Client: The target is a bacterial YqaJ viral recombinase domain-containing protein.

Target sequence: MMLTGRKLETPITPGSIEHLSVLSASKMPQLMNLCPPDWGDEFTLWHEMRHKRQLSKPSDAMTRGHEFEPMIRDWFQRDHPALRVETSSTWAHLERPWQTADPDGEVWHDDGTLELLEVKTASDMRDWGQPGTDEIPDHYYAQTQWQLDTIGARRVHVAVCGPFELFDRKPRYYIVDYDPEYARVLREKGLRFMQSLELDAEPVRRNTTDKAMLAVRWKNTTITDDPGLEIPDEIAEPYLATRGDCPTCAEAKDAAATLLEYMGTAKKATYRGVTIANRVNGRAGAPPMLRAAKGLALKTTA

Starting minibinder: LAEYYEREIRRLFDEILAAGTPEKREYFEKLERFFIGPLRRAANGPAGSSRPHTDADLEEFYRRLERLKRRFLRSKR

The predicted pose of the binder on its target:
């Protein structure tokens, strides 16, 4: 397979203006909303790239990865003596220069075939499946597919260490082969995202917290006896739009969870002076509930 | 419970550091931080990088730690 990317002479430094101007593989978890929102999501990524400002803080995982990455790469080389393992740099797609990847290593076969190495550390291995397979966390699967699509390589080797793997100095090894159908989905999403930056078309913020999680969080909260909490448009309108009939329930549950989280301990939610929902205490030990106000009109007529 | 296993991790690394060379001490000091940090997060709060640790997750972590400790002590002989 011919390569579809070229290696840049100077890598693009994380946090730089250049890094915030390209869609790198490390941004696939955020772009595809595959991680909890506190890691960043599509909305956060959009604002960082639109305004050229890093809004999220470096994670402990990123710091830990930096400390152990060279050793894990050396252990991969030790365990694969027939391969030549080298460090890499930033690659840019030949036709889509906004599409980049920074693999942690290049894996060269004697016949000149190039494969990639990605090094990970994990606080535990619960989300990692059988070694030698592609049973890796979904967000890392997306990242590796973007690397393959960018560079034109056919395989990424993933070397991962949790604490016990580090103690034993023996990583778990996984293999991700290029999946053209999956990569097409990523590329189409990436193109729409890059176009949205040019068009100043802000994506909708997603809240992945569901009503069950909010119920657990607020289980023992005493509802205050307030006159009502006025709800902003961006929270009230999605809730109102999904009252009545929401066949999927997913949007309705998401909007209700967002409203309940915003309300905190408030008893009553108002929107433009009208009561739209009430928060009620659950039965003994049960989580609080959100009840829509009676007579709530659907927002469907002009 | 997390405090008990933190002490056991520290005891294990003290034995390793006492047996090791100065060059190995830096590595094991880094690794101690890596073990202790995740254990504290698992015991005391919401999930760090993925999801909350349950009591069962903590018990599995501690079982793996005990097996590791036994392997280390066997290899010293």
């Amino acid at each position: 397979m011919m390569l579809t990317g070229r290696k840049l002479e100077t890598p693009i430094t994380p946090g730089s203006i250049e890094h915030l101007s390209v869609l790198s593989a490390s941004k696939m978890p955020q772009l595809m909303n595959l991680c909890p929102p506190d890691w960043g999501d599509e909305f956060t990524l959009w604002h960082e790239m639109r305004h050229k400002r890093q809004l999220s803080k470096p994670s402990d995982a990123m710091t830990r990865g930096h400390e152990f990455e060279p050793m894990i790469r050396d252990w991969f080389q030790r365990d694969h003596p027939a391969l030549r393992v080298e460090t890499s740099s930033t690659w840019a797609h030949l036709e889509r220069p906004w599409q980049t990847a920074d693999p942690d290593g290049e894996v060269w076969h004697d016949d000149g075939t190039l494969e990639l190495l990605e090094v990970k550390t994990a606080s535990d291995m619960r989300d990692w499946g059988q070694p030698g397979t592609d049973e890796i966390p979904d967000h890392y699967y997306a990242q590796t597919q973007w690397q393959l699509d960018t560079i034109g390589a056919r395989r990424v080797h993933v070397a991962v260490c949790g604490p016990f793997e580090l103690f034993d100095r023996k990583p778990r090894y996984y293999i991700v082969d290029y999946d053209p159908e999956y990569a097409r989905v990523l590329r189409e999403k990436g193109l729409r995202f890059m176009q949205s930056l040019e068009l100043d078309a802000e994506p909708v913020r997603r809240n992945t917290t569901d009503k069950a999680m909010l119920a657990v969080r607020w289980k023992n909260t005493t509802i205050t006896d307030d006159p009502g909490l006025e709800i902003p448009d961006e929270i009230a309108e999605p809730y109102l739009a999904t009252r009545g009939d929401c066949p999927t329930c997913a949007e309705a549950k998401d909007a209700a969870a967002t409203l309940l989280e915003y309300m905190g301990t408030a008893k009553k939610a108002t929107y433009r002076g009208v009561t739209i929902a009430n928060r009620v205490n659950g039965r003994a030990g049960a989580p609080p509930m959100l009840r829509a106000a009676k007579g709530l009109a659907l927002k469907t007529t002009a | 419970l997390a405090e008990y296993y933190e002490r056991e991790i520290r005891r294990l690394f003290d034995e390793i550091l006492a047996a090791g060379t100065p060059e190995k001490r830096e590595y094991f000091e880094k690794l101690e931080r890596f073990f202790i940090g995740p254990l504290r997060r698992a015991a005391n709060g919401p999930a760090g990088s993925s999801r909350p640790h349950t009591d069962a997750d903590l018990e599995e972590f501690y079982r793996r730690l005990e097996r590791l400790k036994r392997r280390f002590l066997r290899s010293k002989r």

Consultant: Every structure and binding outcome here is predicted by computation rather than measured.

Client: What does the binder substitution L31V do in the first trial?

Consultant: It is predicted to boost binding. On helix 2, leucine rests against target L166 and F167; valine keeps both and adds target F68, so the shorter, branched side chain may fit this hydrophobic patch better. This variant becomes the parent, the running best on which the next trial builds.

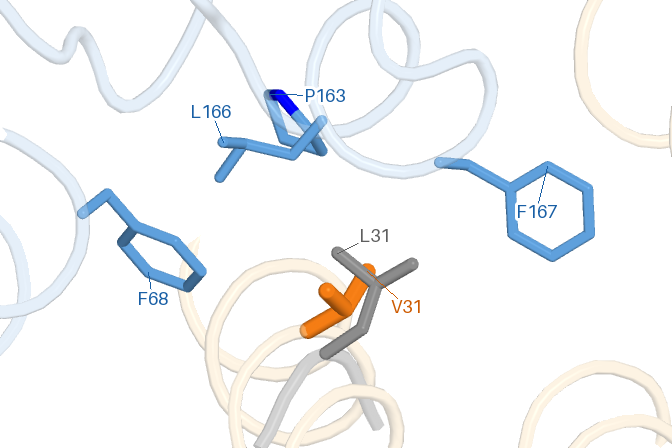
L31V beside target F68, P163, L166 and F167, with the old side chain gray, the new one orange and target residues blue. Only one of the repeated predictions is pictured each time, with dashes for its possible hydrogen bonds; the text counts only contacts that most of the models share.

Client: And F35Y, a turn along that helix?

Consultant: Predicted affinity is lower. F35 nestles against target P163, F164 and F167, while the tyrosine variant cannot be placed reliably. Burying a hydroxyl among nonpolar groups is plausibly costly. F35 stays.

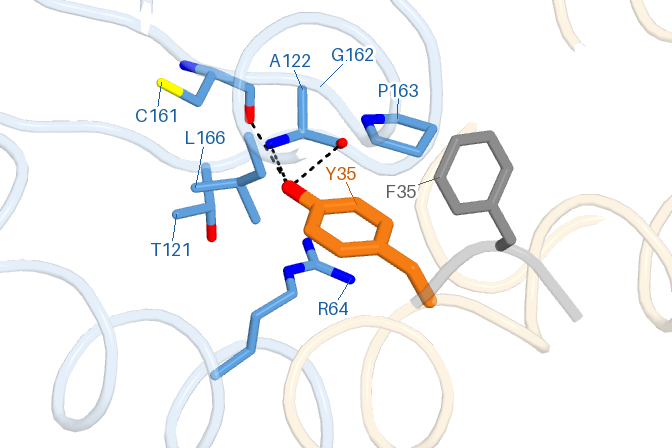
F35Y with target R64, T121, A122, C161, G162, P163 and L166.

Client: What about L68D, on helix 3?

Consultant: The predicted effect is about neutral, so the parent stands. Leucine touches target F164 and F167; aspartate retains F167 but sits near the like-charged target D168. Binder R64 loses its salt bridge to target E165, while binder L65 and F72 reach F167, perhaps compensating.

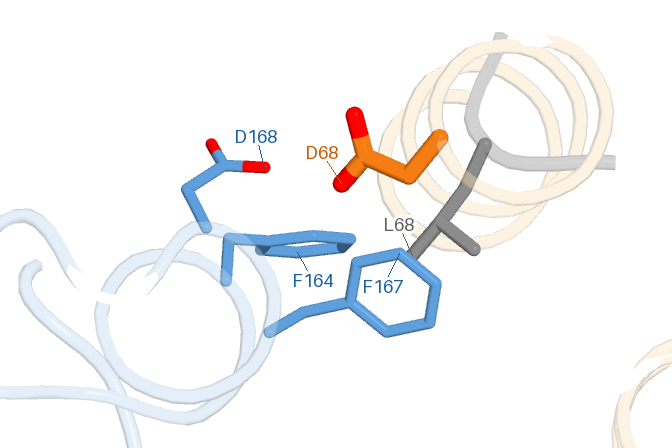
L68D with target F164, F167 and D168, the old binder overlaid on the new pose.

Client: How does P52T fare in the binder's loop?

Consultant: It underperforms in silico and is set aside. The backbones of binder R51 and P52 hydrogen-bond to target R126. With threonine those bonds disappear, and residue 52 only grazes R126. Proline's rigidity may hold the loop in a suitable shape.

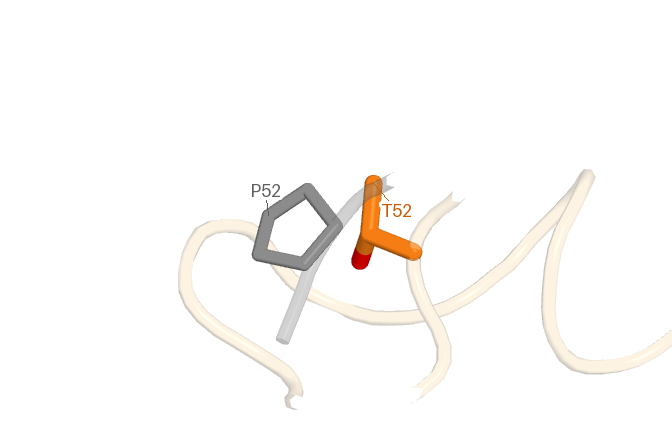
P52T, with the old binder overlaid on the new pose.

Client: What happens with F13Y, on helix 1?

Consultant: This substitution is computed to be unfavorable, and F13 remains. Phenylalanine leans on target F167. The variant yields no dependable pose, so a poorly tolerated hydroxyl at this nonpolar contact is only an inference.

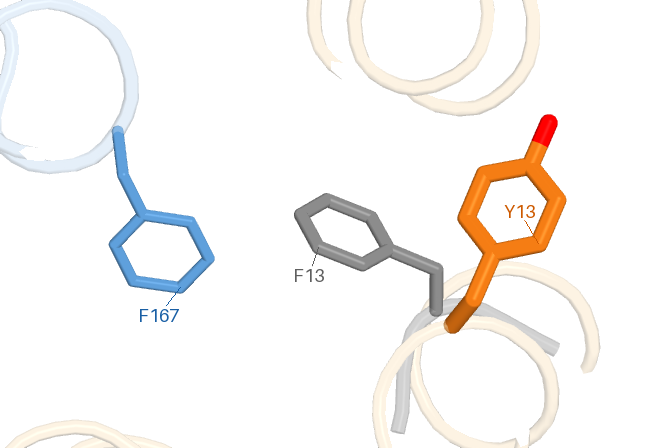
F13Y near target F167, the variant overlaid on the earlier design's pose.

Client: And Y27W, on helix 2?

Consultant: Predicted affinity is essentially unchanged. Y27 lies against target F68, M71, W75 and R169 and hydrogen-bonds to the backbone of target L166. Tryptophan, also a large aromatic donor, preserves all this and adds packing against L166. The pose shifts: binder K30 gains a salt bridge to target E67, but binder I16 and V31 lose target F167 and F68, respectively. The parent keeps tyrosine.

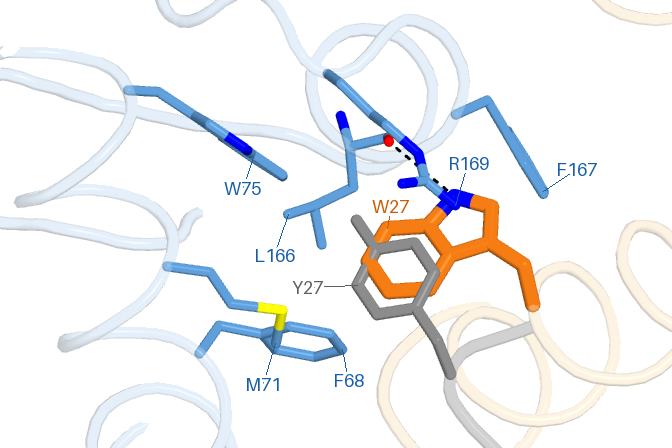
Y27W among target F68, M71, W75, L166, F167 and R169.

Client: What does Y27H give?

Consultant: The predicted effect is negative, so it is not adopted. Histidine keeps the hydrogen bond and target W75 and R169, but loses target F68 and M71. The binder repositions, and its F34 trades target P163 and L166 for T63 and E67. The smaller, more polar ring probably fills the site less well.

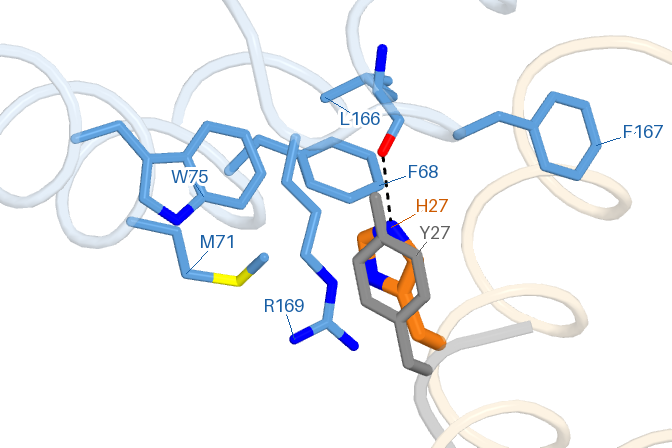
Y27H with target F68, M71, W75, L166, F167 and R169, the old binder overlaid on the new pose.

Client: And Y27F?

Consultant: It is predicted to diminish binding, and Y27 stays. No trustworthy pose emerges, but phenylalanine lacks the hydroxyl that can bond to the backbone of target L166. Taken with tryptophan and histidine, this suggests the site needs both aromatic bulk and a donor.

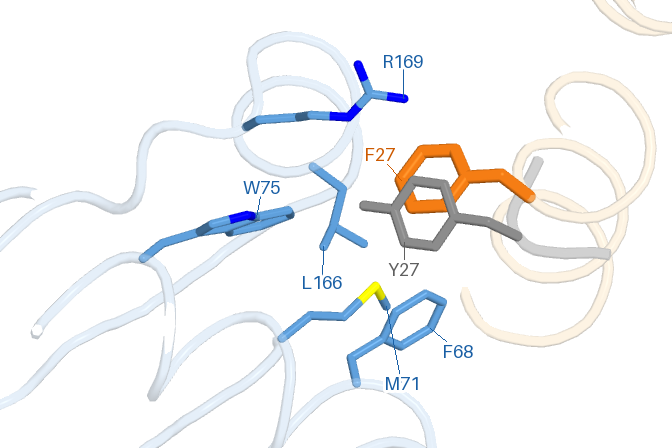
Y27F among target F68, M71, W75, L166 and R169.

Client: What about A42M, farther along helix 2?

Consultant: Predicted affinity is far higher, and M42 joins the parent. Neither alanine nor methionine touches the target consistently. The pose changes, with binder S50 meeting target P36 and binder H53 hydrogen-bonding to target D124, while binder D57 stops packing against target R126. The effect may be indirect; these contacts do not explain its size.

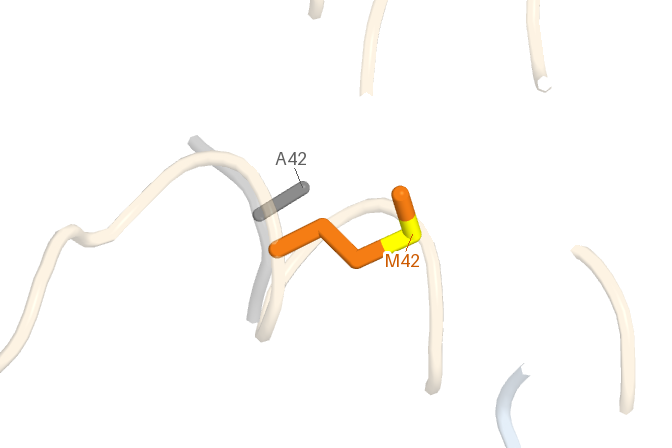
A42M, with the old binder overlaid on the new pose.

Client: How does L68A compare with that parent?

Consultant: It outperforms the parent in silico and is carried forward. Alanine keeps target F167 and gives up F164. Elsewhere, binder P38 reaches target P163 and binder H53 hydrogen-bonds to target R126, although salt bridges to target R126 and E165 are lost. Since aspartate is neutral here, leucine's bulk seems dispensable, and alanine may benefit from shedding it without adding charge near target D168.

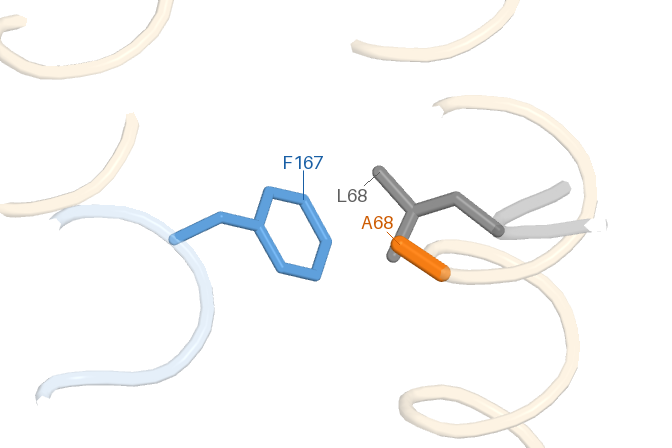
L68A beside target F167, the old binder overlaid on the new pose.

Client: What is the outcome for Y27R?

Consultant: It is computed to be strongly unfavorable and is dropped. The variant has no reliable placement to compare with tyrosine's. Arginine removes the aromatic ring and would bring positive charge near target R169, either of which could contribute.

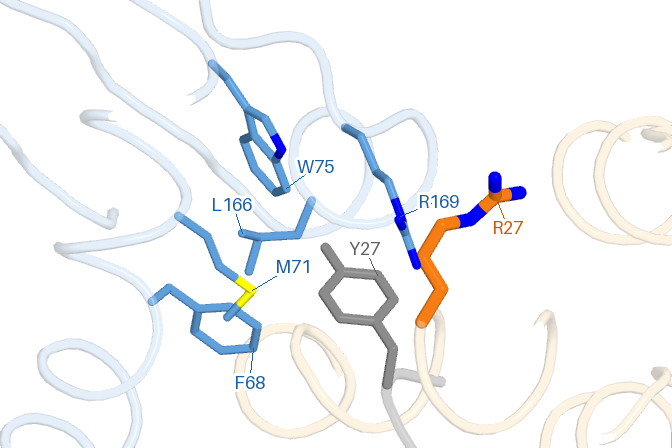
Y27R with target F68, M71, W75, L166 and R169, the variant overlaid on the earlier design's pose.

Client: And P38S, within helix 2?

Consultant: The predicted effect is positive, so the parent takes S38. Proline touches target S123 and P163; serine leaves P163 but stays against S123 and hydrogen-bonds to its backbone. Binder R41 also settles against S123, and binder F34 gains target F68. The new bond may help, as may removing proline from a helix.

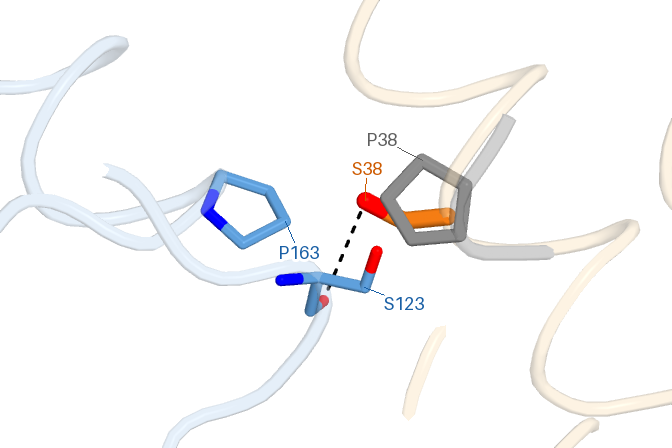
P38S with target S123 and P163, the old binder overlaid on the new pose.

Client: What does the loop substitution P46T do?

Consultant: It performs about level with the parent in silico and is not kept. Proline has no lasting target contact, whereas threonine meets target P37. Binder S50 bonds to target D127 and binder D57 pairs with target R126, but binder S38 loses its bond to the target S123 backbone. Gains and losses may cancel.

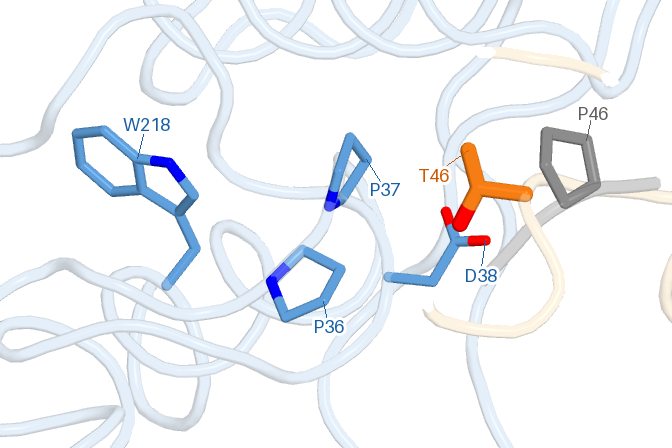
P46T near target P36, P37, D38 and W218.

Client: How about Y27D?

Consultant: Predicted affinity is lower, leaving tyrosine in place. Aspartate forms a salt bridge with target R169 and still touches M71, but loses target F68, W75 and the backbone bond to L166. A charge pair apparently cannot replace what the ring and hydroxyl provide.

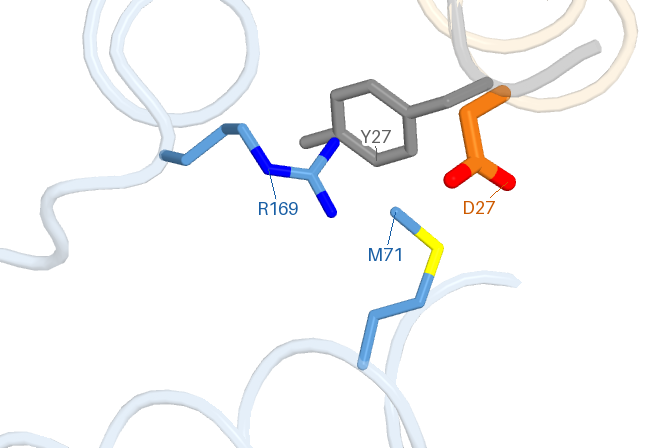
Y27D with target M71 and R169, the old binder overlaid on the new pose.

Client: And F61D, on helix 3?

Consultant: That substitution is predicted to diminish binding, so F61 stays. Phenylalanine covers target P163 and F164, while aspartate merely brushes F164. Binder M42 picks up target S123 and D124, but this seemingly fails to offset putting a short, charged group beside a hydrophobic surface.

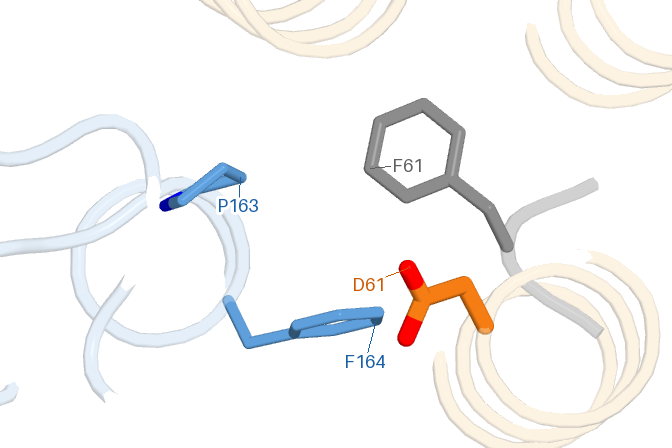
F61D beside target P163 and F164.

Client: Which design ranks highest overall?

Consultant: The one carrying L31V, P38S, A42M and L68A, whose predicted affinity is far higher than the starting design's and whose interface is modelled with confidence.

Its sequence: LAEYYEREIRRLFDEILAAGTPEKREYFEKVERFFIGSLRRMANGPAGSSRPHTDADLEEFYRRLERAKRRFLRSKR

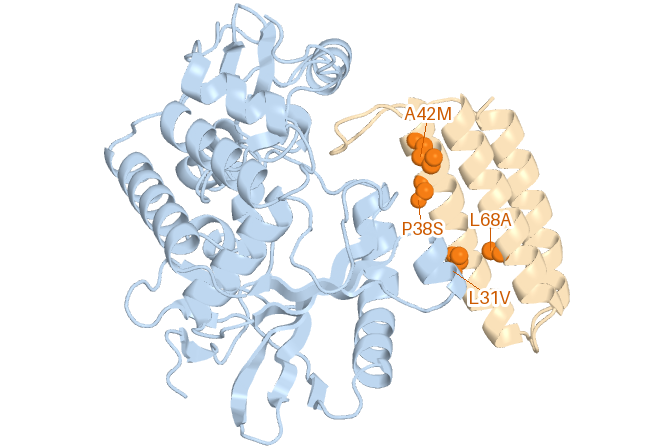
The final complex, with the target pale blue, the binder pale orange and side chains that differ from the start as orange spheres.

Client: What does this target want from a binder?

Consultant: The predictions favor hydrophobic cover over target P163, F164 and F167. Binder F13, F35 and F61 supply it, and each is preferred to the more polar replacement tried. Binder I16, F28, F34, L65 and F72 also line this patch, though no trial varies them.

At binder position 27, they favor a large aromatic side chain that donates a hydrogen bond to the target L166 backbone, meaning tyrosine or tryptophan. They also prefer valine at 31, alanine at 68, serine at 38 facing target S123, and proline at 52 near target R126. Methionine at 42 brings a large computed gain for unclear reasons.

The substitutions to avoid, on these predictions, are tyrosine at binder positions 13 and 35, aspartate at 61, threonine at 52, and histidine, phenylalanine, arginine or aspartate at 27.